# Side-chain substitutions in a minibinder against a UPF0175 family protein

The target was a UPF0175 family protein from Priestia, possibly a single domain of it, and the binder was a 65-residue minibinder.

Target sequence: MAVEKEMVNISIPKEFEPLLKDLFEKDNAAKNVQLLSSVMLFIAKQVTFERAAELSGYSLNDFINILNKLGINWMEYGEEEYLDDMEALRKIQGE

Starting design: GTIEVSFEMDPELLKAAARRFLELVETEGERLRRNIPPAILDLLVRFAVPVIESIEEEEEEEESN

Co-folded model of the target and the binder:
């Protein structure tokens, strides 16, 4: 059983090609679609941020730089969740 | 026309994520728009549907035989 490596096959409308090229410097449709898929996984809370970077095929540093260039507030998205947890904890402690 | 791409990713995980993402757009769209530029969010929404359809089409072809 060779289930350790799974591949997905996606057929997307050709209109996506110029949109992907405008957003990403790399002229590689497969890589760009893989990147979008990894971002979607993270936003849908299916994977951690670090796992999303691994699934994208980019290093963690490159993944961060790409998201920053796209304007995605990945750190503030997680910071909001963290702040909510701290606020609840402070109420319990009476601080 | 279409562009066909292939990459390493679990098809079931990706399909589930695409469905969950579309649900989040409807239920938590305000939070998404706060953290994701409108152009990127629109691209992701338009991307999610072909992803689901592509994966479901492959499932049907395997079962129809």
């Amino acid at each position: 059983m060779a289930v350790e490596k799974e591949m997905v096959n996606i057929s997307i409308p050709k209109e996506f090609e110029p949109l992907l090229k405008d957003l990403f410097e790399k002229d590689n449709a497969a890589k760009n679609v893989q990147l979008l898929s990894s971002v979607m996984l993270f936003i849908a809370k299916q994977v951690t941020f670090e796992r999303a970077a691994e699934l994208s095929g980019y290093s963690l540093n490159d993944f961060i730089n790409i998201l920053n260039k796209l304007g995605i507030n990945w750190m503030e998205y997680g910071e909001e969740e963290y702040l909510d947890d701290m606020e609840a904890l402070r109420k319990i402690q009476g601080e | 026309g279409t562009i066909e791409v292939s990459f390493e990713m679990d098809p079931e995980l990706l399909k589930a994520a695409a469905r969950r993402f579309l649900e989040l757009v409807e239920t938590e769209g305000e939070r998404l728009r706060r953290n994701i530029p409108p152009a990127i969010l629109d691209l992701l929404v338009r991307f999610a549907v072909p992803v689901i359809e592509s994966i479901e089409e492959e499932e049907e072809e395997e079962e129809s035989n």

All structures and binding effects described here, however plausible, were computed rather than measured.

The binder's N-terminal strand paired with the target strand running from V8 to I12, while binder V5 and F7 reached the target helix bearing V33. The binder's first helix lay against target M40, L41 and A44, and its second reached target N73 and Y77. Its third helix set L43, L44 and F47 into a hydrophobic surface that included target F16, L19, L36 and M40.

A script chose the substitutions, all in the binder. Each mutant was made from the running best, initially the starting design.

## 1. E8→P

Given E8→P, the binder was predicted to bind the target better. Glutamate had rested against target K5, whereas proline met target M7, and binder M9 gained a backbone hydrogen bond to target V8. Proline restricts the backbone and may have steadied the end of the strand. This mutant became the running best.

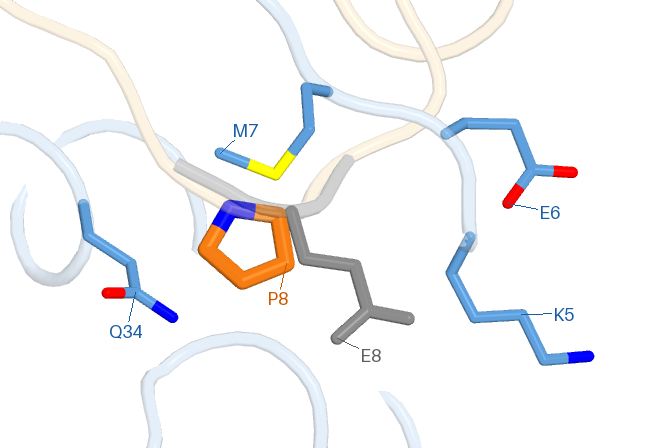
E8→P near target K5, E6, M7 and Q34, with the old side chain gray, the new one orange and target residues blue. Here and below, any dashes link polar atoms that lie close in one sampled model; a bond that most other predictions lack is treated as absent in the text.

## 2. E4→S + S6→T + S54→A

Of the running best and the E4→S + S6→T + S54→A mutant, the better predicted binder was the running best. Binder S4 gained a hydrogen bond to target N9, but T6 lost serine's bonds to target V8 and N9, contacting M7 instead. Binder A54 had no hydroxyl for the backbone of target S11. The net loss of polar contacts along the strand may explain the decline.

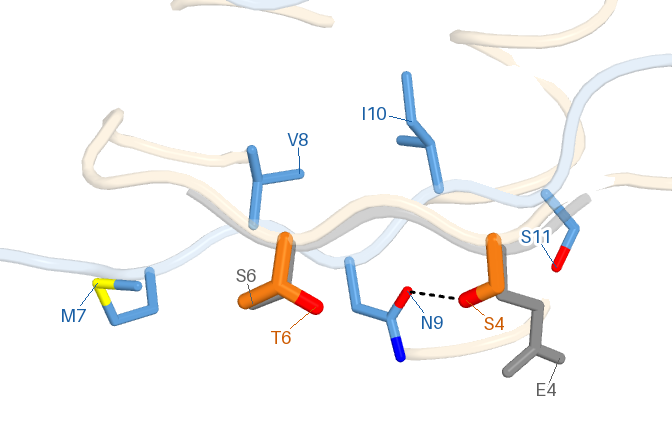
S6→T and E4→S beside the target stretch from M7 to S11.

## 3. G1→Q + D10→H + I36→A

The G1→Q + D10→H + I36→A mutant was modelled as a stronger binder than the running best. Binder Q1 kept the backbone bond to target K14, H10 removed a negative charge beside target E6, and A36 gave up close contact with target I43 and I72. Binder E4 also gained a hydrogen bond to target N9. No substitution could be credited alone, and all three were carried forward.

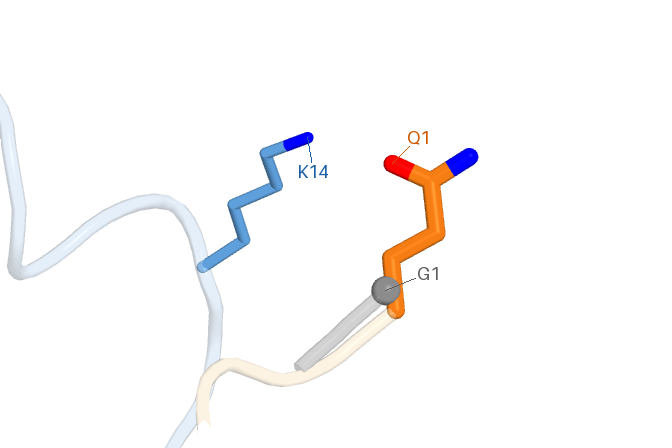
G1→Q beside target K14.

## 4. V5→Y

Mutant V5→Y was predicted to be affinity-lowering. Valine had fitted among target I10, A29, A30 and V33. Tyrosine lost A29 but reached target I12 and Q34 and hydrogen-bonded to S37, while binder I3 lost its side-chain contact with target I12. The ring probably disturbed a site better suited to a compact side chain.

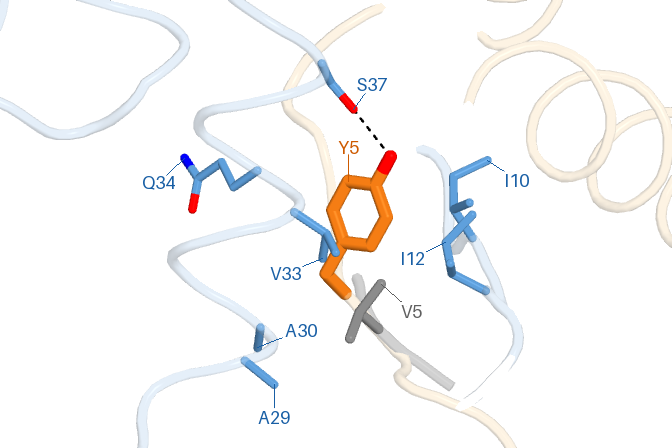
V5→Y among target I10, I12, A29, A30, V33, Q34 and S37.

## 5. I3→V + R46→E + E58→Q

With I3→V + R46→E + E58→Q, the binder was expected to bind far worse. Binder V3 kept its backbone bond to target I12 but lost isoleucine's side-chain contacts with target I12 and E17. Binder E46 moved against target F16, and position 58 remained marginal. Thinner packing at position 3 was a plausible, though untested, cause.

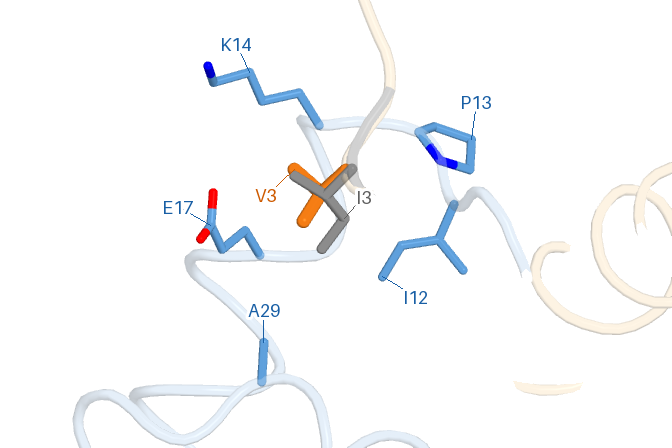
I3→V near target I12, P13, K14, E17 and A29.

## 6. A17→G

Between the running best and the A17→G mutant, neither was clearly the better predicted binder. Alanine's methyl group, in the first helix, had touched target L41 and Q46, which glycine only grazed. That contact apparently mattered little, or was offset as binder L13 reached target V47. Alanine was retained.

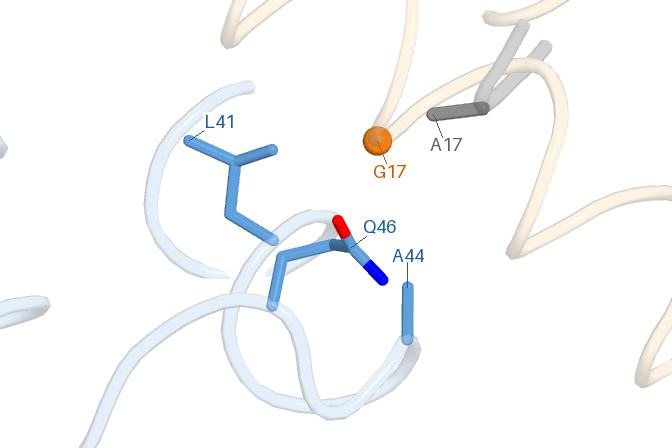
A17→G facing target L41, A44 and Q46.

## 7. L43→F

Built from the running best, the L43→F mutant was computed to be much the weaker binder. Both side chains touched target F16, L19 and L36, so the local contacts did not explain the drop. Farther away, binder E4 and M9 lost hydrogen bonds to target N9 and V8, respectively. The rigid ring may have fitted poorly and shifted the binder.

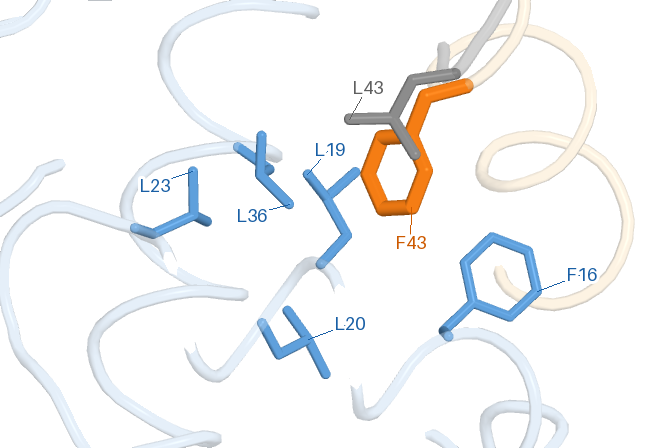
L43→F among target F16, L19, L20, L23 and L36.

## 8. H10→D

The reversion H10→D was classed as affinity-preserving in the prediction. Aspartate in this loop still touched target E6 and again placed like charges together, without evident cost. Charge relief was therefore unlikely to explain the gain in mutant 3. Histidine stayed.

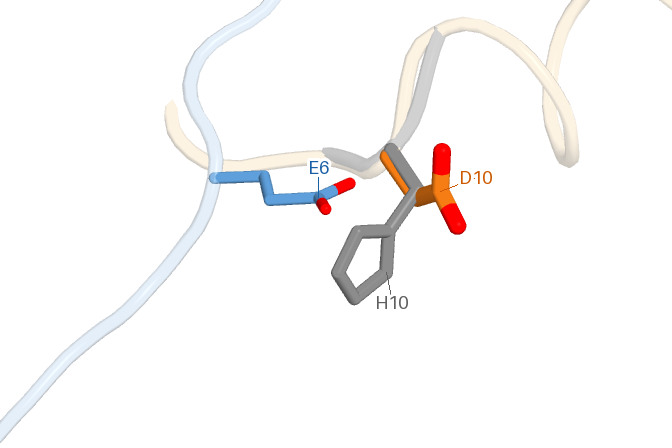
H10→D beside target E6.

## 9. F7→G + A18→I + R46→M

Given F7→G + A18→I + R46→M, the binder was predicted to bind far worse. Binder G7 kept the backbone bond to target V8 but lost the ring's contacts with target V8, I10, V33, Q34 and S37. Binder I18 still met target M40, and M46 reached target F16. Removing the ring that bridged the target's strand and helix was the likeliest cause, although it was not tested alone.

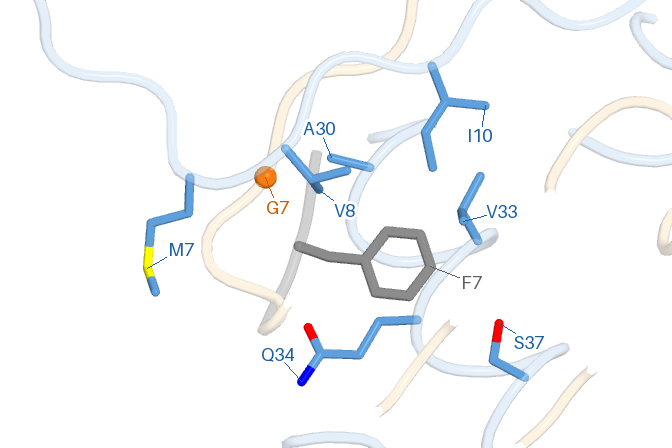
F7→G amid target M7, V8, I10, A30, V33, Q34 and S37.

## 10. P8→E + A16→G + L43→F

Of the running best and the P8→E + A16→G + L43→F mutant, the running best was by far the better predicted binder. Binder E8 returned to target K5, M9 lost its backbone bond to target V8, and G16 lost a faint contact with target Q46. Binder F43 kept leucine's partners. The result agreed with mutants 1 and 7, since the proline was gone and the phenylalanine was back.

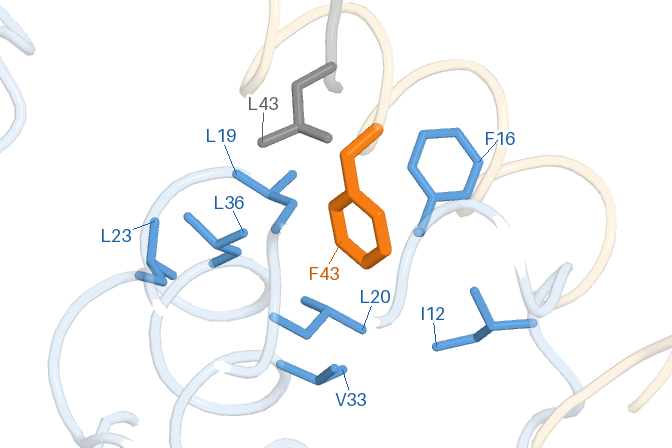
L43→F with target I12, F16, L19, L20, L23, V33 and L36.

## 11. R31→Q

The R31→Q mutant was modelled as neither stronger nor weaker than the running best. Arginine, in the second helix, had formed a salt bridge with target E80 but also lay near the positive target K45. Glutamine made no lasting contact, so attraction and repulsion may have roughly cancelled. The substitution was not kept.

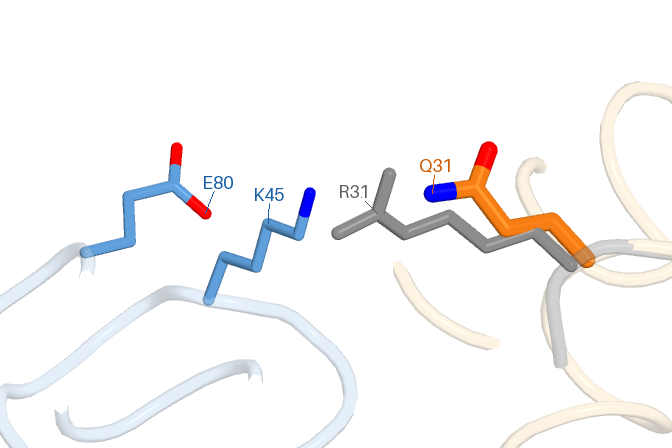
R31→Q near target K45 and E80.

## 12. E4→I + A36→L + L44→S

Mutant E4→I + A36→L + L44→S was predicted to be strongly affinity-lowering. Binder I4 could not hydrogen-bond to target N9, and the small, polar S44 largely withdrew from target L36 and M40. Binder L36 gained contact with target I43 and I72, which apparently could not offset the other changes.

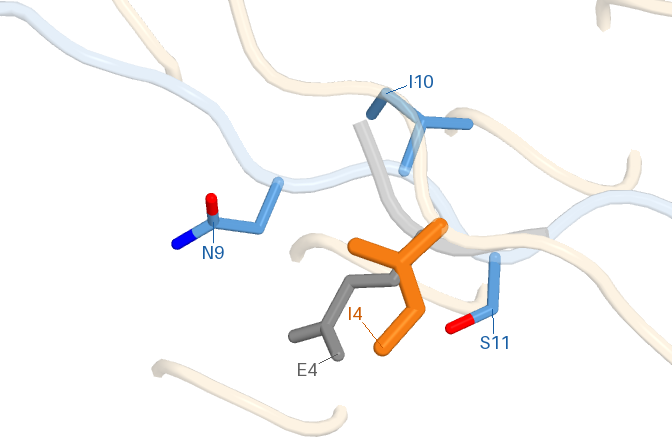
E4→I beside target N9, I10 and S11.

## 13. R31→H + L32→H + V51→A

With R31→H + L32→H + V51→A, the binder was expected to bind worse. Binder H31 replaced the salt bridge to target E80 with a hydrogen bond, H32 bonded to target Y77, and A51 lost a faint contact with target I12. These contacts gave no clear explanation, though mutant 11 argued against blaming the lost salt bridge.

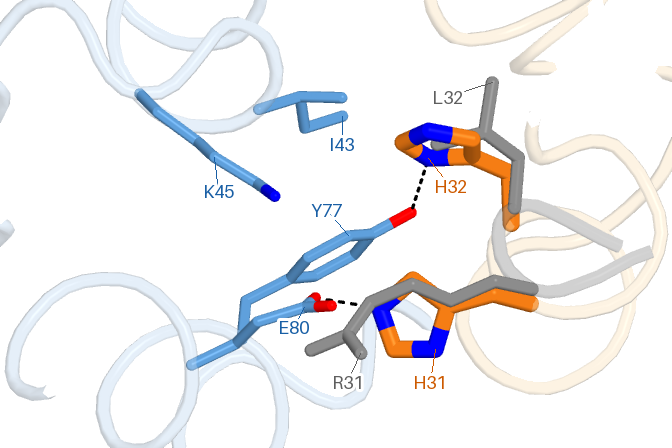
R31→H and L32→H near target I43, K45, Y77 and E80.

## 14. R20→Q + A48→F + I55→L

Between the running best and the R20→Q + A48→F + I55→L mutant, the prediction heavily favored the running best. Binder Q20 traded contact with target A44 for a hydrogen bond to Q46, and L55 kept target I10 but lost V8. Binder F48 pressed against target L36, S37 and M40, possibly crowding a surface that binder F47 already covered.

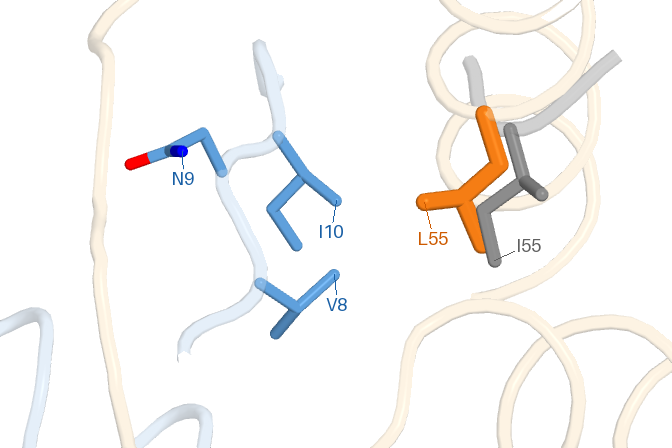
I55→L beside target V8, N9 and I10.

## 15. L13→P + A18→W + I40→A

The L13→P + A18→W + I40→A mutant was computed to be a far weaker binder than the running best. Binder P13 lost target L41, A40 lost target L23, and W18 extended beyond target M40 to S37. Lost hydrophobic contact, a proline in the first helix and the bulk of tryptophan could each have contributed.

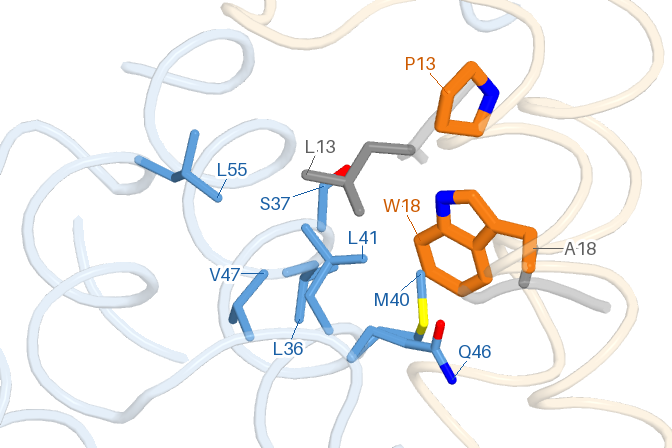
A18→W and L13→P near target L36, S37, M40, L41, Q46, V47 and L55.

## 16. E4→F + L43→V + I55→F

Mutant E4→F + L43→V + I55→F was classed as strongly affinity-lowering in the prediction. Binder F4 touched target N9 without a hydrogen bond, and F55 lost target I10 and only brushed V8. Binder V43 kept target L36 but exchanged F16 and L19 for L23. Together with mutant 7, this suggested that position 43 needed leucine's shape, although valine was not tested alone.

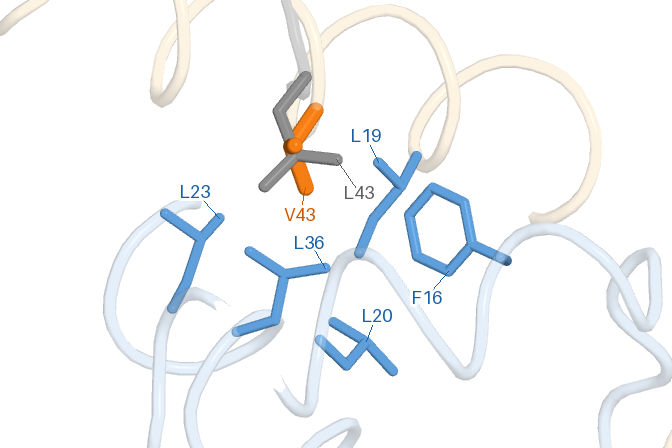
L43→V among target F16, L19, L20, L23 and L36.

## 17. Q1→S + R31→A + A36→V

Given Q1→S + R31→A + A36→V, the binder was predicted to bind better. Binder S1 kept the backbone bond to target K14, and A31 left both target E80 and K45. Binder V36 regained target I43 and I72, while P37 also met target I72 and R34 gained a backbone hydrogen bond to target N73. A better-seated loop may have helped, but the effects were not separated. This mutant became the running best.

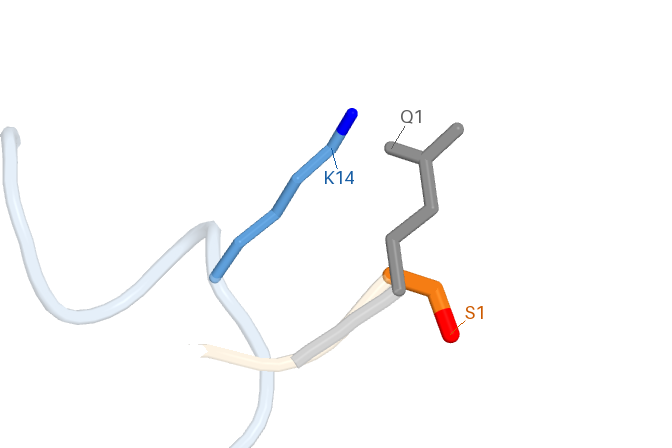
Q1→S beside target K14.

## 18. M9→F

Of the running best and the M9→F mutant, the running best was much the better predicted binder. Phenylalanine kept methionine's backbone bonds and its contacts with target S37 and L41, and added side-chain contacts with target V8, Q34 and L55. However, binder E4 and R34 lost their bonds to target N9 and N73, respectively. Flexible methionine probably fitted where a ring forced adjustments elsewhere.

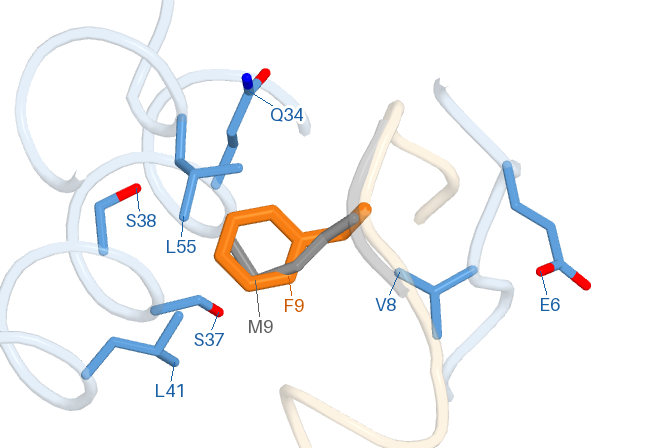
M9→F among target E6, V8, Q34, S37, S38, L41 and L55.

## 19. S1→Y + R34→H + V51→I

Built from the running best, the S1→Y + R34→H + V51→I mutant was modelled as a far weaker binder. Binder H34 lost the bond to target N73, and I51 settled against target I10. The strand also slipped by two residues, so that binder Y1, I3 and V5 paired with target I12, I10 and V8. Tyrosine took over the former site of binder I3, among target I12, K14 and E17, and may have driven the shift.

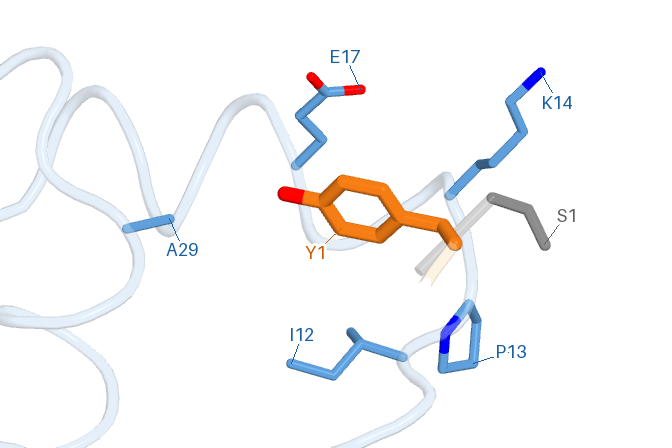
S1→Y near target I12, P13, K14, E17 and A29, with the old binder laid onto the new pose.

## The final design

The best design overall was mutant 17, which differed from the start by G1→S + E8→P + D10→H + R31→A + I36→V. It was predicted to bind far better than the starting design, and its interface was modelled with confidence.

Final sequence: STIEVSFPMHPELLKAAARRFLELVETEGEALRRNVPPAILDLLVRFAVPVIESIEEEEEEEESN

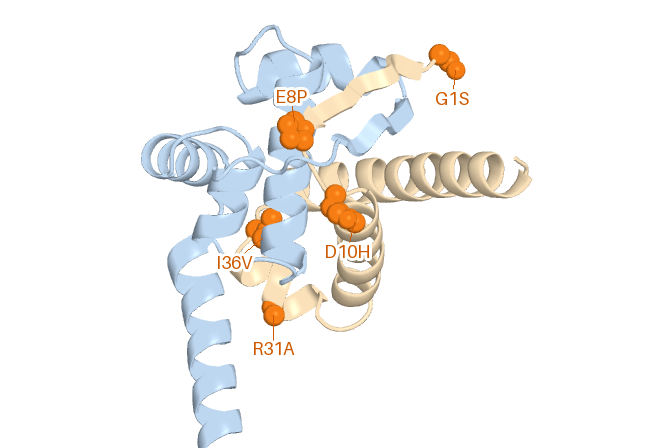
The final complex, with the target pale blue, the binder pale orange and side chains that differ from the start as orange spheres.

## What the target wants from a binder

The predictions favored a binder strand paired in register with target V8, I10 and I12. On that strand they favored isoleucine at position 3, compact valine at 5, phenylalanine at 7 and proline at 8, followed by flexible methionine at 9. Hydrogen-bonding side chains at binder positions 4, 6 and 54 appeared to suit the target strand's polar groups.

On the helices, the favored designs kept binder L43, L44 and F47 against the hydrophobic surface around target F16, L36 and M40, supported by binder L13, I40 and I55. Valine at binder position 36 accompanied the best result. Apart from positions 5, 8, 9 and 43, these preferences rested on combined substitutions or on contacts alone. Binder positions 10, 17 and 31 tolerated the single changes tried, and the salt bridge to target E80 appeared dispensable.

The predictions disfavored stripping large hydrophobic side chains from the interface and, most clearly, placing aromatic rings at binder positions 5, 9 and 43, where they lowered predicted affinity even while keeping or adding contacts.